Engineer: The target is an ADF-H domain-containing protein from Chlorarachniophyceae, possibly just one domain of it, and the binder is a 90-residue minibinder.

Target sequence: MASGIKVDKGAFKTYDEDMKKKHNYKFLLFQLNKKMDKVVIVDQEKGDKKLNPSYDDFIKALCVEGQPRWGVLDYEAKKKDGSILNKLVMFSWCQDTAALRKKMLHGSTNNTVKSKLGIETCFHASSPADIEETVVMEKYGLETKTN

Starting binder: DEELLDKVVENFYIMLKYLKEKYPERFEGKVITKEKVKKGIERVLKEDPGFTLEELYNFMQKDVYDDINKREEGEIYIRTFLDFAKLINQ

Folding the sequences together gives this model.
């Protein structure tokens, strides 16, 4: 989708250098700026690996009422064979109750963000239940029990 | 201006008719006419001054049709058009 909205160059640089290459962030959050003409990073400090944020911390930061957002999570999970899965996973958060303009621009910008960040997997959520960790684990064929 | 508005109205009308045929249960009770669509577009632009005809026109480009039929990516579009269908039936 080509809405004319692009990812801010500084936001991309932070993602590419600090998250993707240096692994400084457990997650990064993106949204449209106030003018709704550019995708920017928000709440950057919340995903800092030094804070050791949990999956629940990520969901709470992503799933803000009335504000569509994208999240990129450096997902770590144990595979059935005991090896560790490490993968960048994208999430698209947009509630049904979000303002119409926000929904239209978010939806039409999804592919631009996904393509710019180079991420293959994107989970879509209109409520936090849509992206409970068990849903993500099942997508990757991971064990959902930790006995 | 007037020509662009007519294009936006036509594009929204065609998409809404398509979606109602494809998802009749989800669009049950939603009356879709060009007159209602035009009034809805005018209302949206009046109530949100940051919203423009150009944004609405660009929203309806070819990529929307490609995305709307994808299971994961299409749902946000279907819900957005359903929300618009509710608006024009108020």

Where does the binder sit?

Analyst: It lies along the target helix bearing R101, K103, M104 and G107, and reaches nearby C94, D96 and H124. Binder helices 3 and 5 and neighbouring loops supply most of the contacts. Every structure and outcome we discuss is a computational prediction, not a measurement. Each variant is compared with the template, the best design up to that point.

Engineer: What does E73->R do in the binder?

Analyst: It is predicted to be harmful. E73, in a loop, forms a salt bridge with the target's K114 and rests against its H124. The arginine variant cannot be placed with confidence, so its contacts are unknown. This spot may prefer an acid, or have little room for a larger side chain.

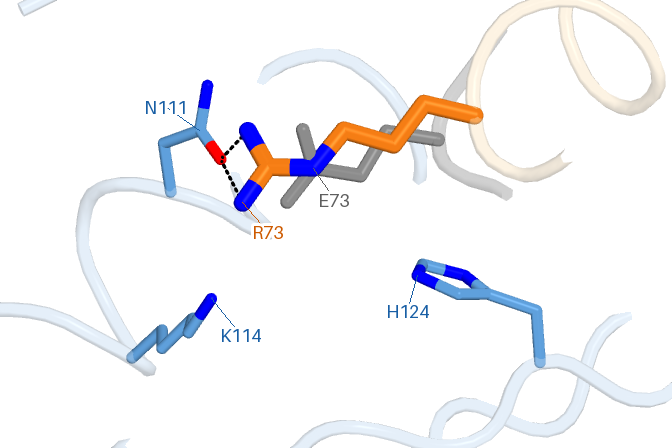
The binder's E73->R near target N111, K114 and H124, with the old side chain gray, the new one orange and target residues blue. Only one of the repeated predictions is pictured each time, with dashes for its possible hydrogen bonds; only those that persist from model to model count as bonds in the text.

Engineer: And L56->N together with D83->E?

Analyst: The pair is predicted to be harmless, with no real gain. In helix 3, L56 lies against the target's M104, which asparagine only grazes. In helix 5, D83 loses its salt bridge to the target's K103, and the longer glutamate sits by the like-charged target D96. The binder's F51 also shifts from target R101 and M104 to L100, while its D48 gains hydrogen bonds to the backbone of L100 and R101. Gains and losses may cancel. The template stays.

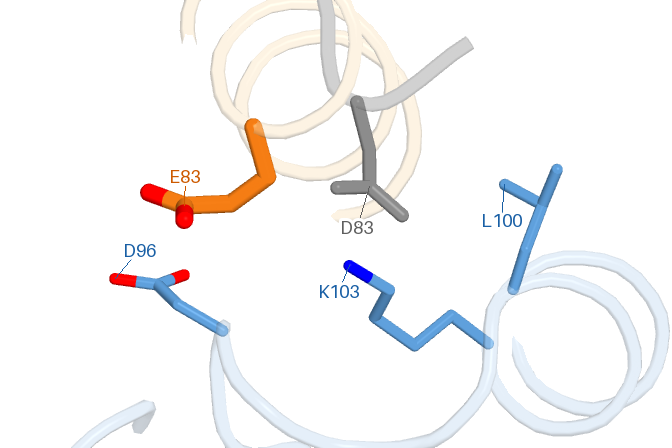
The binder's D83->E with target D96, L100 and K103.

Engineer: How about E72->K with E73->F?

Analyst: That variant comes out behind in the prediction. The binder's E72 only brushes target C122, H124 and K139, while E73 pairs with target K114. No reliable arrangement emerges for the variant. Removing both acids from a loop near target lysines could be unfavourable, but the replacements cannot be judged separately here.

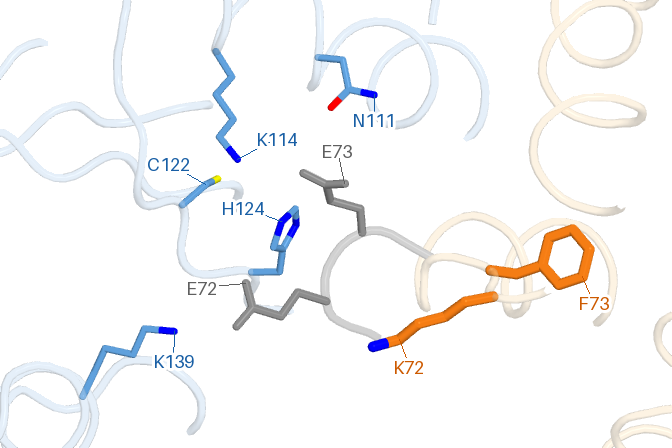
The binder's E72->K and E73->F, overlaid on the template's pose, with target K114, C122, H124 and K139.

Engineer: What happens with F59->K?

Analyst: The modelled interface deteriorates. F59, in binder helix 3, presses its ring against the target's M104 and S108. With lysine the binder's position is uncertain. A flexible, charged chain is presumably a poor substitute for a broad nonpolar face against methionine.

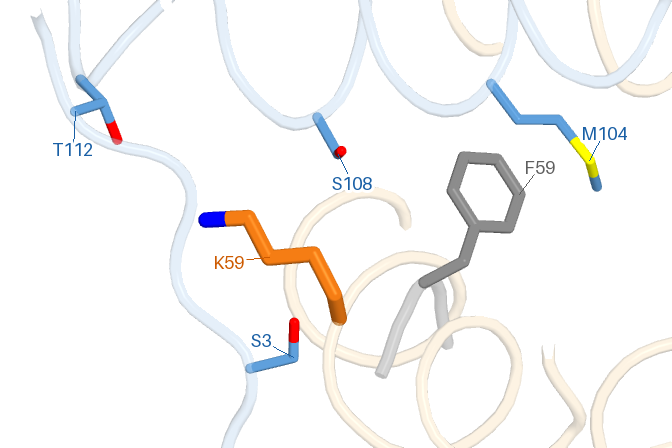
The binder's F59->K with target M104 and S108.

Engineer: And F59->H?

Analyst: Histidine also falls behind in the prediction, with no dependable placement. It keeps a ring, but a smaller, more polar one, which suggests that aromatic character alone is not enough beside the target's M104.

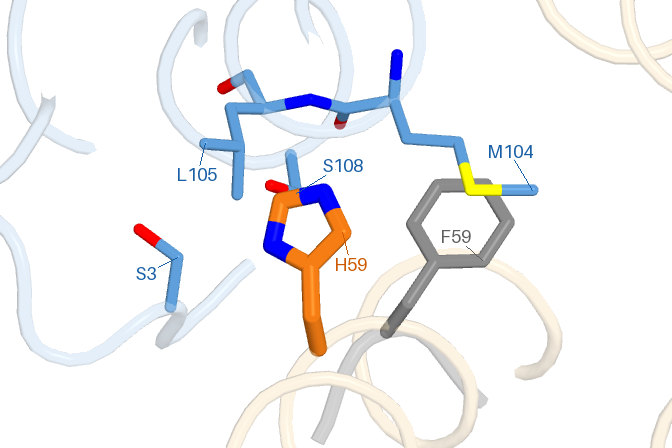
The binder's F59->H, overlaid on the template's pose, with target M104, L105 and S108.

Engineer: What about F59->Y plus T80->K?

Analyst: Together they are predicted to be very harmful. Both original residues touch the target's M104, T80 doing so from binder helix 5. The variant's contacts are unresolved. Adding a hydroxyl and a positive charge around that methionine may spoil a nonpolar patch, though either replacement could dominate.

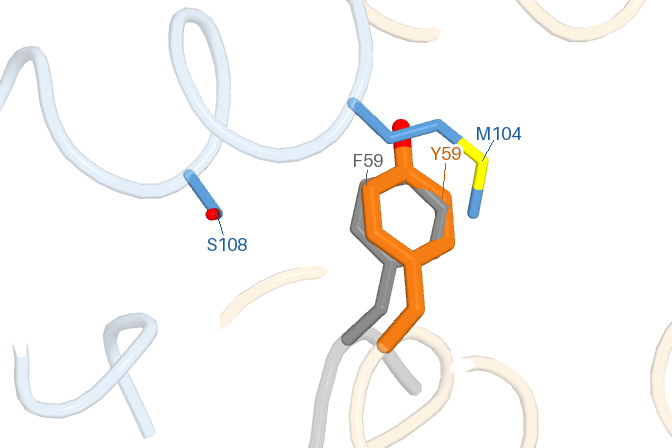
The binder's F59->Y with target M104 and S108.

Engineer: How does D63->L with R79->Y fare?

Analyst: The prediction puts it behind the template. D63, in binder helix 4, touches the target's M1. R79, in helix 5, lies against target D96, forms a salt bridge with it and hydrogen-bonds to target S126. The variant has no trustworthy pose. Tyrosine cannot supply that charge pairing, a plausible cost, but the leucine may contribute too.

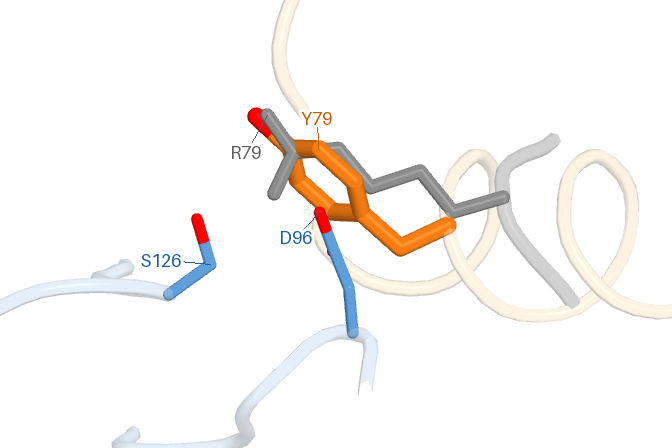
The binder's R79->Y with target D96 and S126.

Engineer: What does D48->G do?

Analyst: The modelled interface deteriorates sharply. This binder loop residue only skims the target's R101, and the glycine variant cannot be positioned reliably. So slight a contact does not explain the result. Glycine might loosen the loop, whose G50 and F51 also meet R101, or the nearby negative charge may matter.

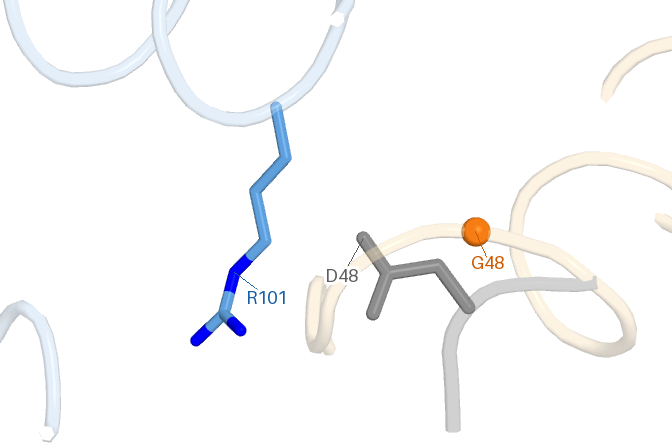
The binder's D48->G, overlaid on the template's pose, with target R101.

Engineer: And F51->M with Y77->F?

Analyst: This variant comes out far ahead in the prediction and becomes the template. In the binder loop, M51 keeps phenylalanine's contacts with target R101 and M104. In helix 5, F77 gives up tyrosine's hydrogen bond to the backbone of target G107, but stays against that glycine and also reaches S108. Elsewhere, the binder's D63 gains contact with target A2 and N111, while its F12 leaves M104 and its E73 loses the salt bridge to K114. A flexible methionine and a ring without a hydroxyl may seat better on the target helix, but neither can be credited alone.

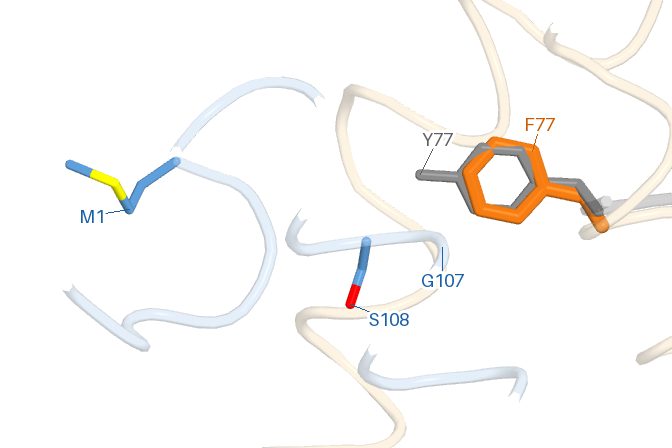
The binder's Y77->F with target M1, G107 and S108.

Engineer: On that template, what about F59->V?

Analyst: It is predicted to be strongly harmful. The binder's F59 still covers target M104, and with valine no convincing complex is found. Valine is nonpolar but short, and less suited to a helix. Along with lysine and histidine, it suggests that this position needs both reach and a nonpolar surface.

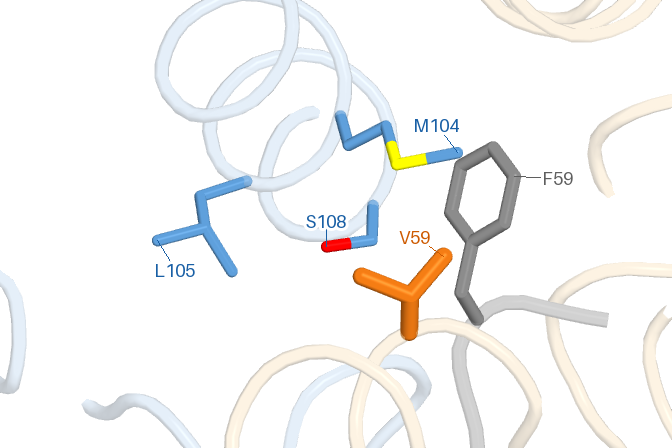
The binder's F59->V with target M104, L105 and S108.

Engineer: How about E55->Y and I76->E?

Analyst: The pair lands far behind in the prediction. E55, in binder helix 3, forms a salt bridge with target R101 and touches L105. I76, in helix 5, nestles against target C94, H106 and G107. The new contacts cannot be read with confidence. One replacement removes a charge partner and the other puts a charge in a snug nonpolar contact, so either could be responsible.

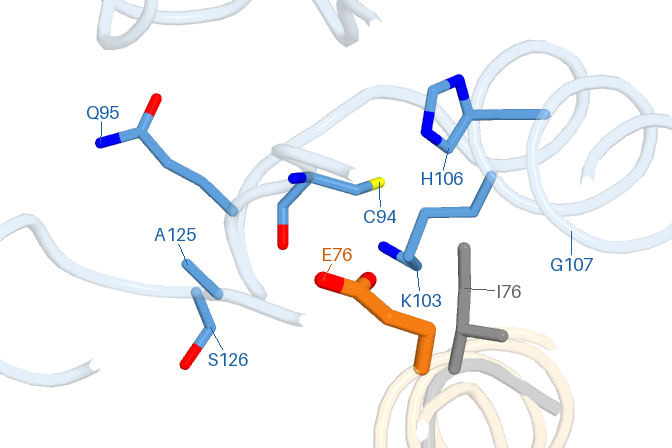
The binder's I76->E, overlaid on the template's pose, with target C94, K103, H106 and G107.

Engineer: What comes of F59->W with R79->Q?

Analyst: The modelled interface deteriorates greatly. The binder's W59 stays on target M104 and adds a hydrogen bond to its backbone. Q79 still touches target D96, but loses the salt bridge and the hydrogen bond to S126. The binder's D63 moves from target A2 and N111 to S108, which F77 leaves. The lost charge, the bulkier ring or both may outweigh the new bond.

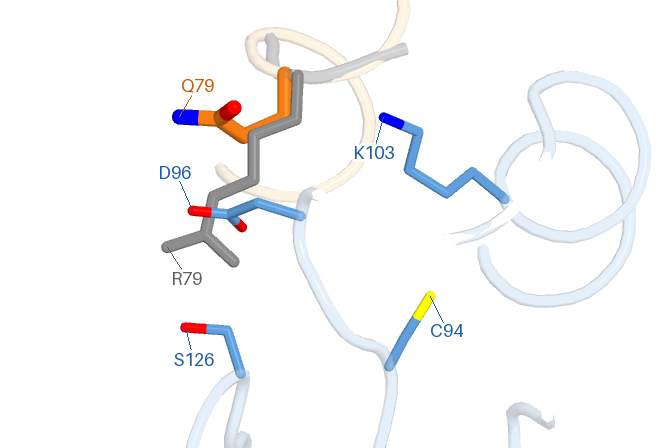
The binder's R79->Q with target C94, D96, K103 and S126.

Engineer: And R79->K?

Analyst: Lysine is predicted to be helpful, and this variant is the new template. The binder's K79 keeps arginine's contact and salt bridge with target D96 and its hydrogen bond to S126. The binder's I76 now also touches target K103. Perhaps the slimmer side chain preserves the charge pairing while letting helix 5 settle, though the contacts change too little to be sure.

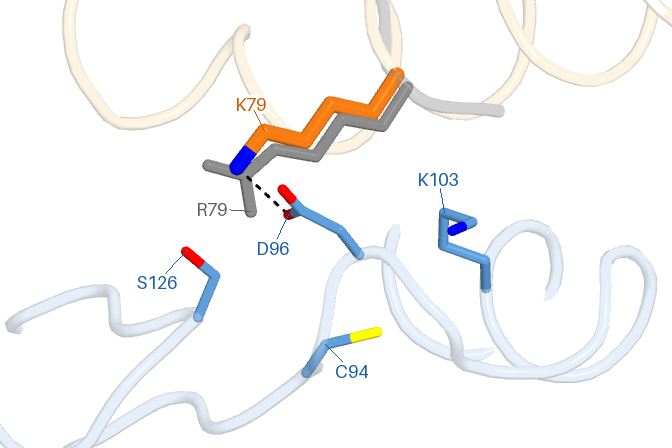
The binder's R79->K with target C94, D96, K103 and S126.

Engineer: What about E72->K by itself?

Analyst: It comes out well behind in the prediction. The binder's E72 lightly touches target C122 and H124, and lysine just grazes H124. Further off, the binder's E55 loses target L105 and its I76 loses K103. These small shifts hardly explain so large a drop. The charge reversal may be the cause, which would also fit its earlier pairing with E73->F.

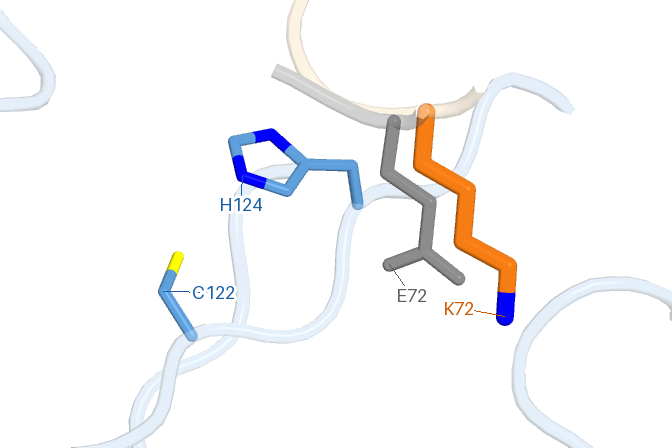
The binder's E72->K with target C122 and H124.

Engineer: And E73->Y?

Analyst: The prediction marks it as very harmful. In this template the binder's E73 only brushes target H124, and the tyrosine variant has no secure placement. The salt bridge to target K114 is already gone, so its loss cannot be the reason. Arginine, phenylalanine and tyrosine are all larger than glutamate and lack its negative charge, and either difference may matter.

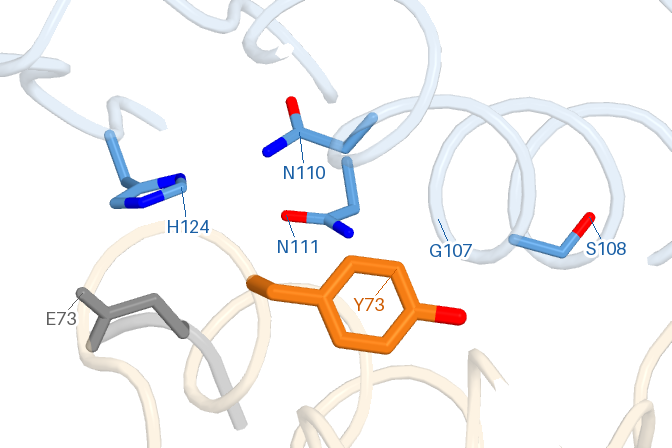
The binder's E73->Y with target G107, N110, N111 and H124.

Engineer: How does E72->K with K79->R do?

Analyst: Again the modelled interface deteriorates severely, and the binder's position is left in doubt. The variant reverses the loop charge near target C122 and H124 and restores arginine at the position facing target D96 and S126. Each choice is disfavoured separately, and nothing suggests that they compensate for each other.

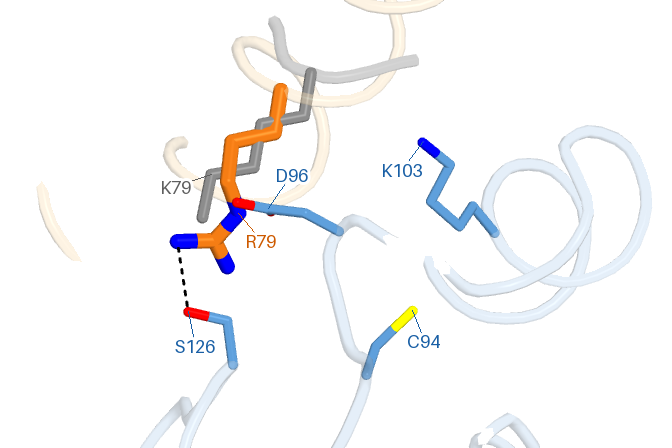
The binder's K79->R with target C94, D96, K103 and S126.

Engineer: What about I76->L with T80->I?

Analyst: The modelled interface improves, and both replacements are kept. In binder helix 5, L76 retains target C94 but gives up isoleucine's contacts with K103, H106 and G107. I80 keeps threonine's contact with target M104 and adds K103. The binder's E55 also loses target L105, and its F77 loses S108. Isoleucine may suit the methionine and the lysine's hydrocarbon stem, and leucine favours helices, but their shares cannot be separated.

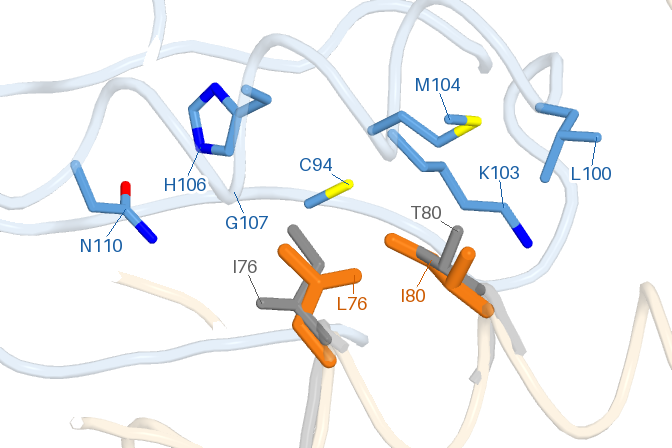
The binder's I76->L and T80->I with target C94, K103, M104, H106 and G107.

Engineer: Which design is best overall?

Analyst: That one, which carries F51->M, I76->L, Y77->F, R79->K and T80->I. It comes out far ahead of the start, with a confidently predicted interface.

Final binder: DEELLDKVVENFYIMLKYLKEKYPERFEGKVITKEKVKKGIERVLKEDPGMTLEELYNFMQKDVYDDINKREEGELFIKIFLDFAKLINQ

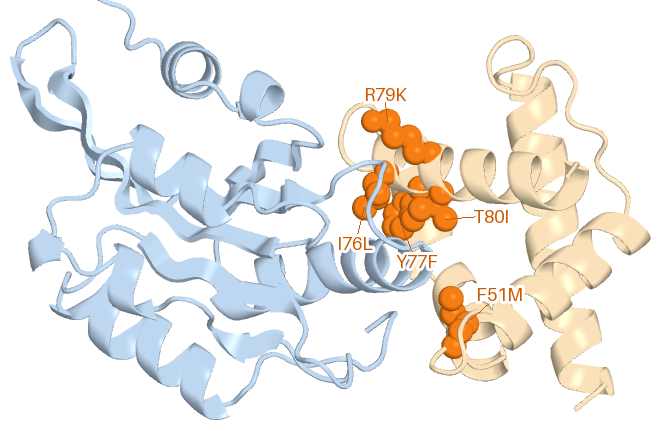
The final complex, with the target pale blue, the binder pale orange and side chains that differ from the start as orange spheres.

Engineer: So what does this target want from a binder?

Analyst: The predictions favour nonpolar cover for the target's M104, supplied by binder M51, L56, F59 and I80, with phenylalanine preferred at 59. Binder V44 meets target L100, L76 meets C94, and F77 lies on G107. The choices at 51 and 77, and at 76 and 80, are supported only as pairs.

Around that core they favour complementary charge, especially binder K79 against target D96 and S126, where lysine is ahead of arginine. Binder E55 pairs with target R101 and D83 with K103, while G50 and D67 hydrogen-bond to R101 and N111 respectively. Positions 56 and 83 tolerate a joint change.

The predictions argue against small or polar side chains at binder position 59, and against glycine at 48, lysine at 72, and arginine or tyrosine at 73, so the loop acids are best kept even where they make little contact. With less certainty, since they appear only in pairs, they also disfavour larger rings at 59, tyrosine at 55, an acid at 76, a neutral residue at 79 and lysine at 80.